Student: An arginine stands out on one strand of our target, beside a patch of hydrophobic side chains. The target is the urease accessory protein UreE from Mycobacteriales: MEATTILGDATDPQYAHRQIDTVRIPWGDARKHRQVLTTLAGHELTVNLPRGTFLSEGAVIADDGTTIVVVTRPPEDAVVMDFADNVGVDAIRRALVFGYILGNQHAPLEVSAEQLRTPLMTSAHAAEQMLRDLHLNARVDAVALAAHGWTNTSADHHHTHGTSHPHGHGHGH

The starting design is a 76-residue minibinder: SKQEEAKKELKEIVLEKAKEYKEKKDKGEPVLGEEHFEIQLYYLIKRKFNANGEGSPKITKEEKEEMLKEAKKIIQ

Predicted structure:
């Protein structure tokens, strides 16, 4: 089968009664507009998308009327910081310095209500050394990364900061 | 509350589907592989709580994981 466009999201009402097949696409491969994958059910899928397409977690990339193929994220090494373990002014200050360092490295950042996650841009050893130097209460762990390059921090509007000049719309939040 | 009632109803559906899966499997009927079936349950939960179009989910990650964990025990 061939995927030539993003058809929608797995939670769209039109897919409510579809069976779900999946492909595992690591965050680092989400921008690969051409690739060959094997689905969980064992089907070969050729991805041939327009340049600049991002394969987001939950994206529907094939639909045969009975079964949809949905993009998922396998676990990857990342820095994980639990907000419940990082309370007080000093923890906030260290997290801000960490966020500044990540921004300077153009590292993607996923922020949920419970955690900050960022994929390793260096070795695990180098990441752990940086955490020690900052006295940041965080760890290297294998987690799924859903972020689209850069998590939008504005109210409930989401977009990418992969462009060189996002103009306030980069997206909502 | 309406939200807690909806979560209770969804949990009952998830566990019932897991019991049906286990029964068919034990009888030797054709069934999905366990990982593939768990994915169906994951999207059943996600579709239920994301279908309202709000920007944040109404079910926590922990609540979803606990439902799936209970279902996983049933199908093994």
């Amino acid at each position: 089968m061939e995927a030539t466009t993003i058809l929608g999201d797995a939670t769209d009402p039109q897919y409510a009664h579809r069976q779900i097949d999946t492909v595992r696409i690591p965050w680092g491969d989400a921008r690969k507009h051409r690739q060959v994958l094997t689905t969980l059910a064992g089907h070969e899928l050729t991805v041939n998308l327009p340049r600049g397409t991002f394969l987001s977690e939950g994206a529907v990339i094939a639909d045969d009327g009975t079964t949809i193929v949905v993009v998922t994220r396998p676990p990857e090494d990342a820095v994980v910081m639990d907000f419940a373990d990082n309370v007080g002014v000093d923890a906030i200050r260290r997290a801000l310095v960490f966020g500044y360092i990540l921004g300077n490295q153009h590292a993607p950042l996923e922020v949920s209500a419970e955690q900050l996650r960022t994929p390793l841009m260096t070795s695990a050893h180098a990441a752990e050394q940086m955490l020690r130097d900052l006295h940041l209460n965080a760890r290297v762990d294998a987690v799924a990364l859903a972020a689209h390059g850069w998590t939008n921090t504005s109210a409930d509007h989401h977009h990418t900061h992969g462009t060189s000049h996002p103009h306030g719309h980069g997206h909502g939040h | 509350s309406k939200q807690e009632e909806a979560k209770k109803e969804l949990k009952e559906i998830v566990l019932e589907k897991a019991k049906e899966y286990k029964e068919k499997k034990d009888k030797g009927e054709p069934v999905l592989g366990e990982e593939h079936f768990e994915i169906q349950l994951y999207y059943l939960i996600k579709r239920k709580f994301n279908a309202n179009g709000e920007g944040s989910p109404k079910i926590t990650k922990e609540e979803k994981e606990e439902m799936l964990k209970e279902a996983k025990k049933i199908i093994q």

How do they meet?

Tutor: Mainly through the binder's second helix, which runs from that arginine, R24, past the target's L40 and I20 to its A10 and T11. Every structure and binding outcome here comes from computation, not experiment.

Student: The first mutant is E62Y, in the binder's third helix, where E62 has no lasting target contact. Is the predicted association less stable?

Tutor: No, it is about the same, so the starting sequence remains the working design. Y62 finds no steady partner either, though binder K61 and E65 gain salt bridges to target E110 and R117.

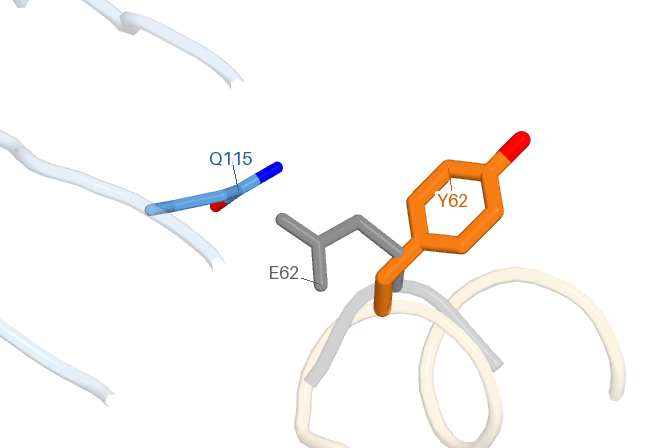
E62Y near target Q115, with the old side chain gray, the new one orange and target residues blue. Each close-up shows one of several predicted models, with close polar atoms joined by dashes; some don't hold up in repeat predictions, and the text doesn't count them.

Student: Consider Q40H/N50R/E62R. Binder Q40 hydrogen-bonds to the backbone of target I20, N50 rests on target T11, and E62 is free. Is this a predicted gain of binding?

Tutor: No, it comes out neutral and is dropped. Its pose is too uncertain to interpret.

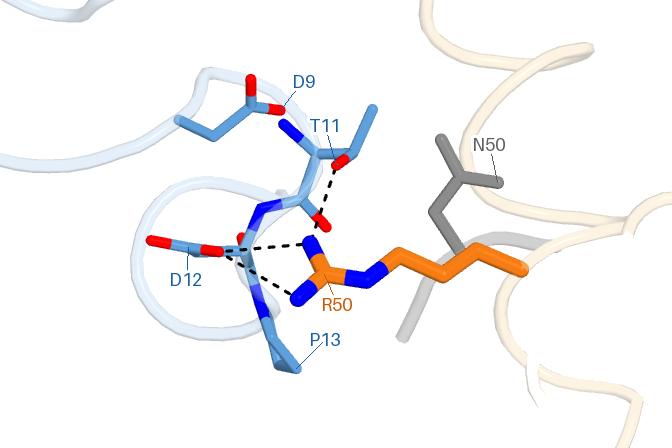
N50R with target D9, T11, D12 and P13.

Student: Binder R47 hydrogen-bonds to the backbone of target A10, Y15, A16 and R18. Should we expect the target to be held less tightly after R47K?

Tutor: Yes, less tightly, and no reliable pose emerges. Lysine keeps the charge but probably cannot reproduce the spread of hydrogen bonds from arginine's guanidinium group.

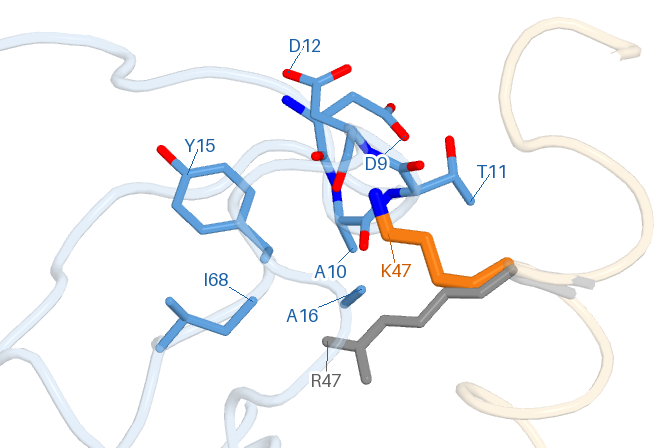
R47K laid onto the earlier pose, near target A10, Y15 and A16.

Student: E62R/E66A replaces third-helix glutamates that have no steady target contact. Does it undermine the working design's predicted binding?

Tutor: No, it builds on it and becomes the working design. Neither new residue makes a lasting contact, so contacts don't explain the gain. Shedding negative charge near an acidic surface may help.

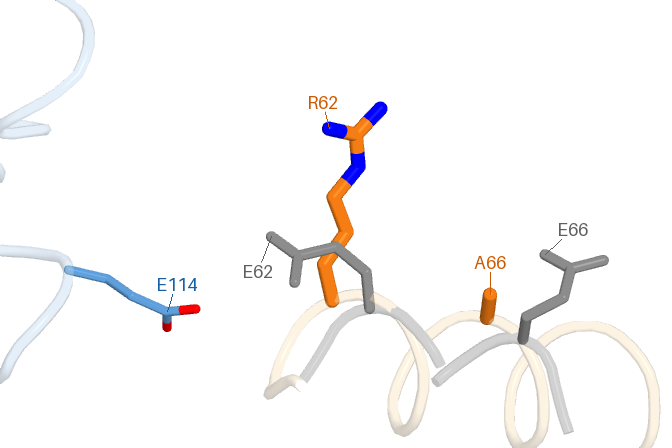
E62R/E66A near target E114.

Student: Binder E35 forms a salt bridge with target R24, and Q40 bonds to the target backbone. Does E35Y/Q40E destabilize the modelled complex?

Tutor: Yes, severely, leaving the pose unresolved. Tyrosine cannot form that salt bridge, and glutamate lacks glutamine's hydrogen-bond donor. Either could be responsible.

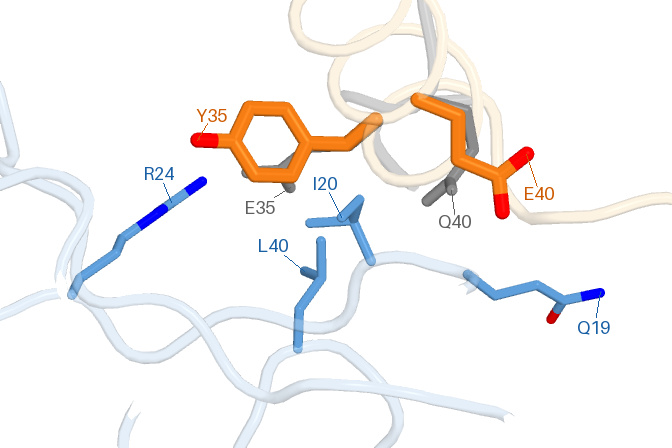
E35Y/Q40E laid onto the earlier pose, near target I20, R24 and L40.

Student: Binder I39 sits against target I20, T22 and L40, while A51 has no regular partner. Does I39T/A51T count as a predicted gain?

Tutor: No, it loses binding, with no dependable pose. Threonine may give up packing without supplying anything in exchange, and it also suits helices less well than alanine.

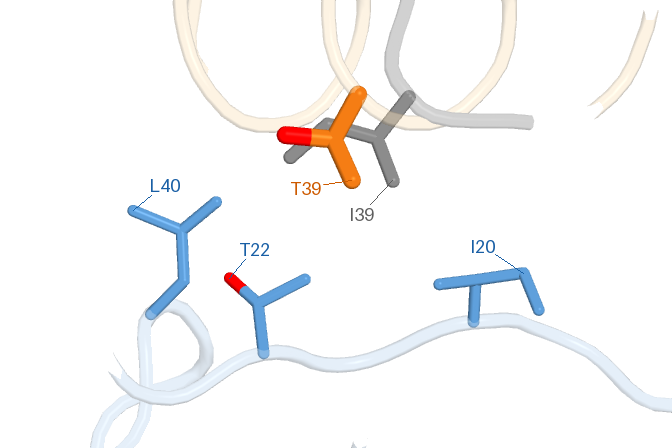
I39T with target I20, T22 and L40.

Student: I39W/T60R changes that same isoleucine and the binder's loop residue T60, which grazes target E114. Is looser binding expected?

Tutor: Yes, much looser. Tryptophan may be too bulky here, but without a trustworthy pose I cannot separate its effect from the arginine's.

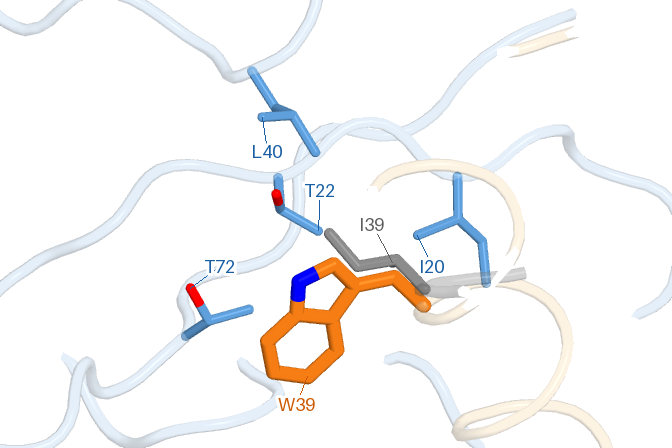
I39W with target I20, T22, L40 and T72.

Student: Now E35D/Y43R. Binder E35 pairs with target R24, and Y43 covers target A10, I20 and V70 while hydrogen-bonding to E57. Does this undercut the predicted interface?

Tutor: Yes, badly, and the binder has no clear placement. Aspartate may fall short of R24, while arginine puts a charge on a hydrophobic patch.

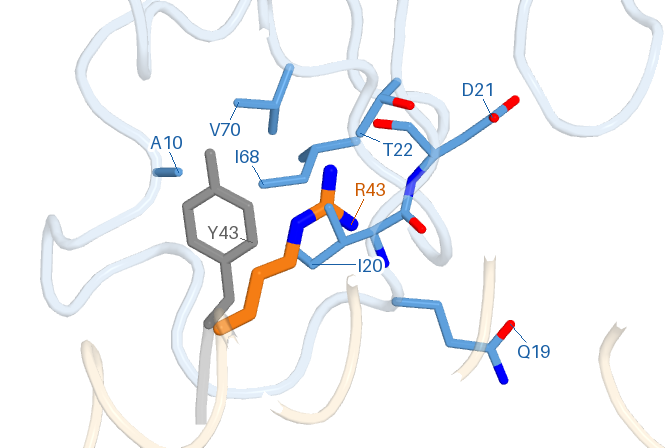
Y43R laid onto the earlier pose, near target A10, I20 and V70.

Student: H36F/Y43F/K46R changes that tyrosine too. Binder H36 bonds to the backbone of target I20 and touches L40, and K46 meets target T11 and E57. Is the computed association less stable?

Tutor: Yes, far less. The substitutions look modest, but with the pose uncertain, none can be singled out.

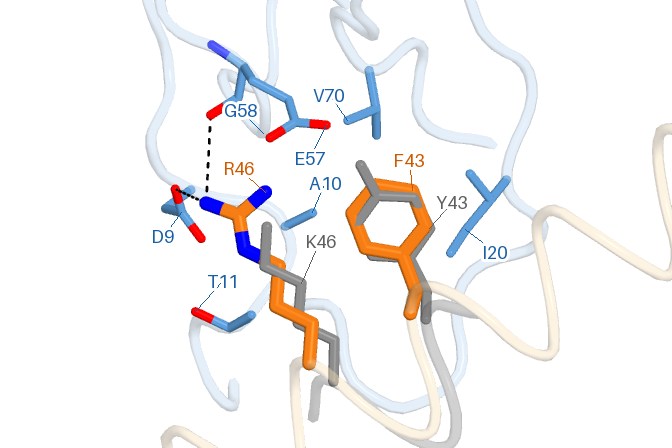
Y43F and K46R with target A10, T11, I20 and E57.

Student: Binder K61 lies near target R117, a like charge. Is K61Q expected to gain binding?

Tutor: No, it is neutral, so K61 stays. Glutamine removes the repulsion and gains a backbone hydrogen bond with target E114, while binder I39 loses touch with target I20. These effects may be small or may cancel.

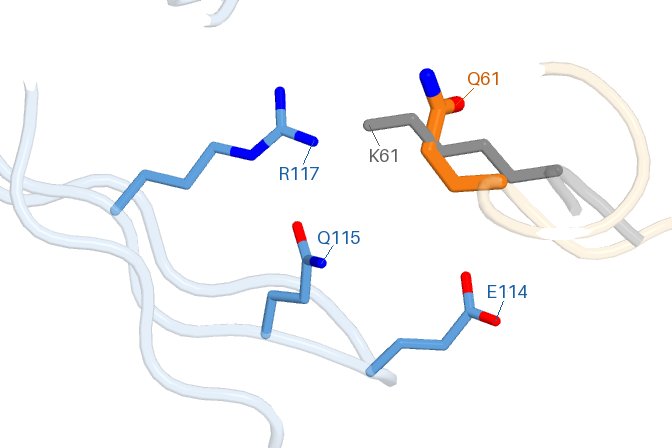
K61Q with target E114, Q115 and R117.

Student: I39D replaces the isoleucine lying on target I20, T22 and L40. Will the target be bound less tightly in the model?

Tutor: No, more tightly, and this becomes the working design. D39 hydrogen-bonds to target T22 and T72 and forms a salt bridge with R24. Some neighboring contacts go, including binder H36's bond to target I20. The position apparently rewards a short carboxylate that satisfies those polar partners, which neither threonine nor tryptophan supplies.

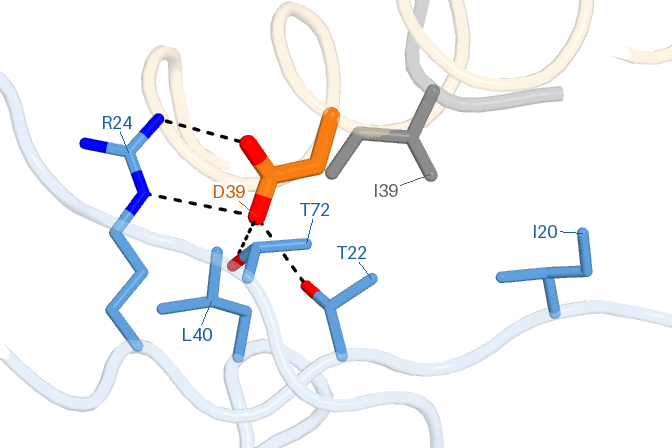
I39D with target T22, R24 and T72.

Student: Binder H36 now touches target L40 and A41, bonding to the backbone of L40, and Y43 still covers the patch around target I20. Does H36L/Y43D undermine the predicted binding?

Tutor: Yes, greatly, with no credible pose. A plausible cause is the charge placed against hydrophobic side chains and near acidic target E57.

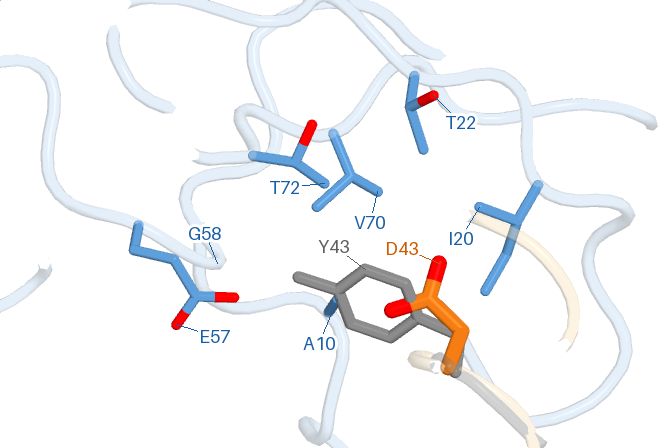
Y43D laid onto the earlier pose, near target I20, E57 and V70.

Student: Binder K61 now forms a salt bridge with target E110, and E65 with target R117. Does K61R/E65L make the predicted association less stable?

Tutor: Yes, much less, and the pose is undetermined. Leucine cannot pair with R117, and the bulkier arginine might aggravate repulsion there.

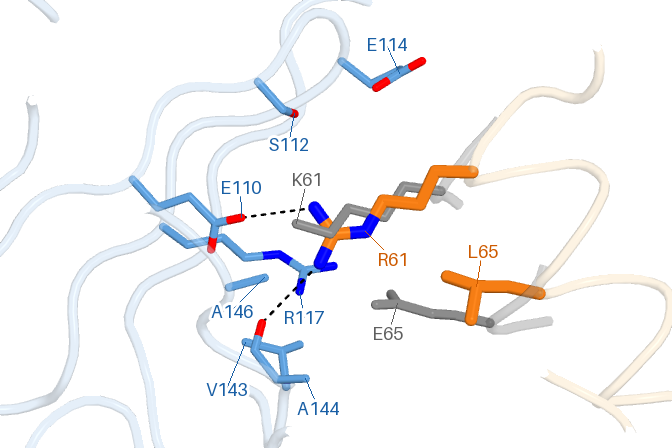
K61R/E65L with target E110, E114 and R117.

Student: H36L/Y43F replaces the binder's histidine beside target L40 and its tyrosine bonded to target E57. Is it a gain-of-binding mutant in the predictions?

Tutor: Yes, and it becomes the working design. L36 nestles against target D21, L40 and A41, while F43 covers A10, I20, G58, V70 and T72. Nonpolar packing seems to outweigh the lost hydrogen bonds. Since H36L also accompanied Y43D, that earlier loss points to the aspartate. Y43F likewise appeared in a weaker mutant, so its companions or background evidently matter.

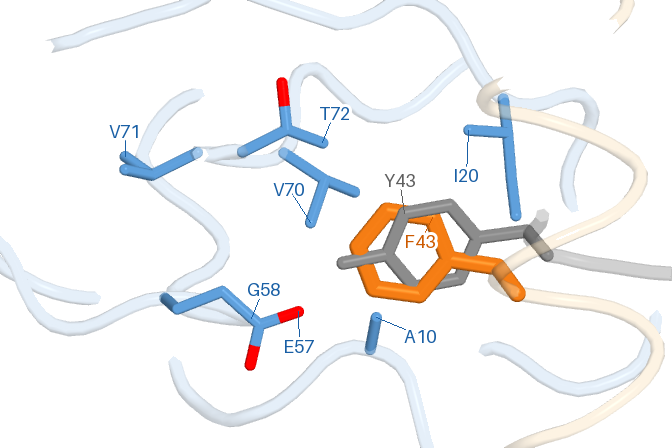
Y43F with target A10, I20, G58, V70 and T72.

Student: Y42N/F43L/N50A changes that phenylalanine, along with binder Y42 and N50, which hydrogen-bond to target E57 and T11 respectively. Is a weaker hold predicted?

Tutor: No, a tighter one, so the working design takes all three. N42 only brushes target E57, L43 keeps A10 and I20, and A50 rests on T11. Binder L36 gains target T22. Smaller side chains may let the helix seat better, though the mostly reduced contacts don't explain the gain.

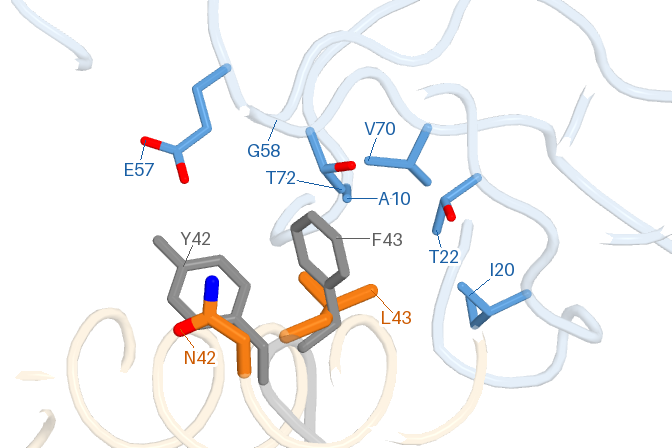
F43L and Y42N with target A10, I20 and E57.

Student: What of E35D/R47E/K61L? Binder E35 holds target R24, R47 bonds to the backbone of target A10 and Y15, and K61 lies along target S112, E114 and Q115. Does it erode the modelled binding?

Tutor: Yes, sharply, and no pose is convincing. Glutamate cannot donate arginine's hydrogen bonds, which fits the R47K result, but the other substitutions may contribute.

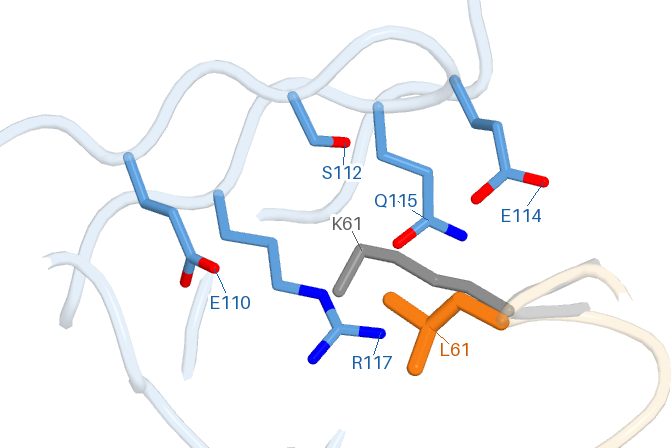
K61L laid onto the earlier pose, near target S112, E114, Q115 and R117.

Student: E35I/K61E changes the binder's glutamate at target R24 and its lysine near target R117. Is the association predicted to be less stable?

Tutor: Yes, it is. I35 touches target R24 and L40 but forfeits the salt bridge. E61 pairs with target R117, yet sits near acidic E114. The new ion pair seemingly cannot cover those costs.

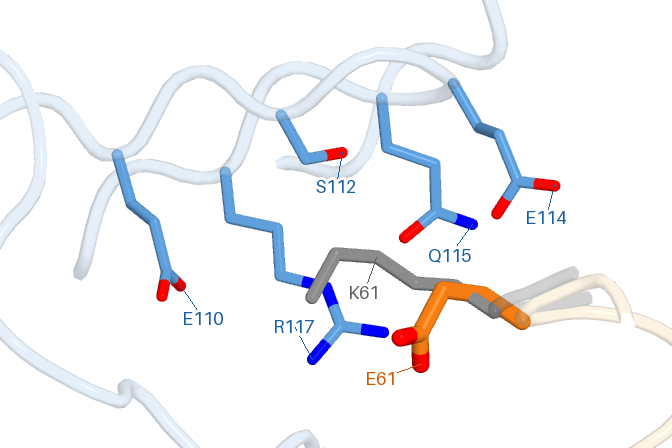
K61E with target E114 and R117.

Student: And K61Q on this background, where binder K61 lies along target S112, E114 and Q115? Is that a predicted gain?

Tutor: No, it is neutral again and is not kept. Q61 contacts only target Q115, so relief from repulsion may offset the lost contacts.

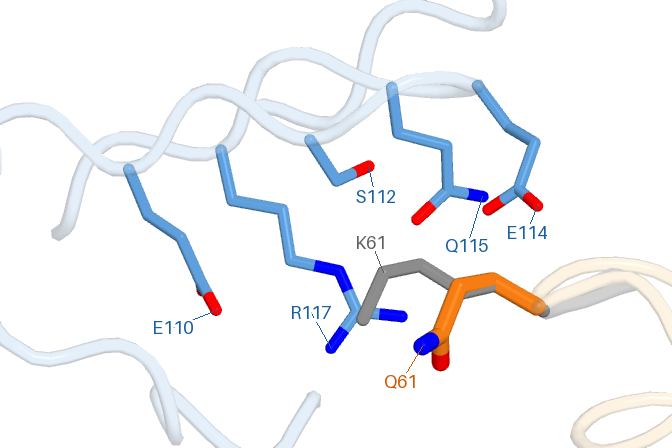
K61Q with target E114, Q115 and R117.

Student: Which design comes out best overall?

Tutor: The one carrying H36L/I39D/Y42N/Y43L/N50A/E62R/E66A: SKQEEAKKELKEIVLEKAKEYKEKKDKGEPVLGEELFEDQLNLLIKRKFAANGEGSPKITKREKEAMLKEAKKIIQ

Its predicted binding is far better than the start's, and its modelled interface is confident. Binder R62 now forms salt bridges with target D82 and D85.

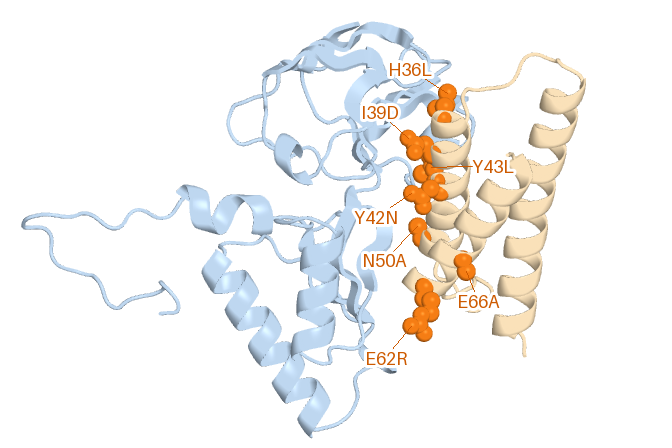
The final complex, with the target pale blue, the binder pale orange and changed side chains as orange spheres.

Student: So what does this target want from a binder?

Tutor: The predictions favor acids facing target R24: glutamate at binder position 35, and aspartate at 39, where it also reaches target T22 and T72. They favor leucine at 36 against target L40, a hydrophobic residue at 43 on target A10 and I20, and arginine at 47 for the target backbone. Binder Q40 and E65 look worth keeping, small residues are accepted at 42 and 50, and 61 tolerates lysine or glutamine. They disfavor replacing R47, even with lysine. On the weaker evidence of combined substitutions, they also disfavor charge at 43, bulk at 39, and shortening or removing the acid at 35.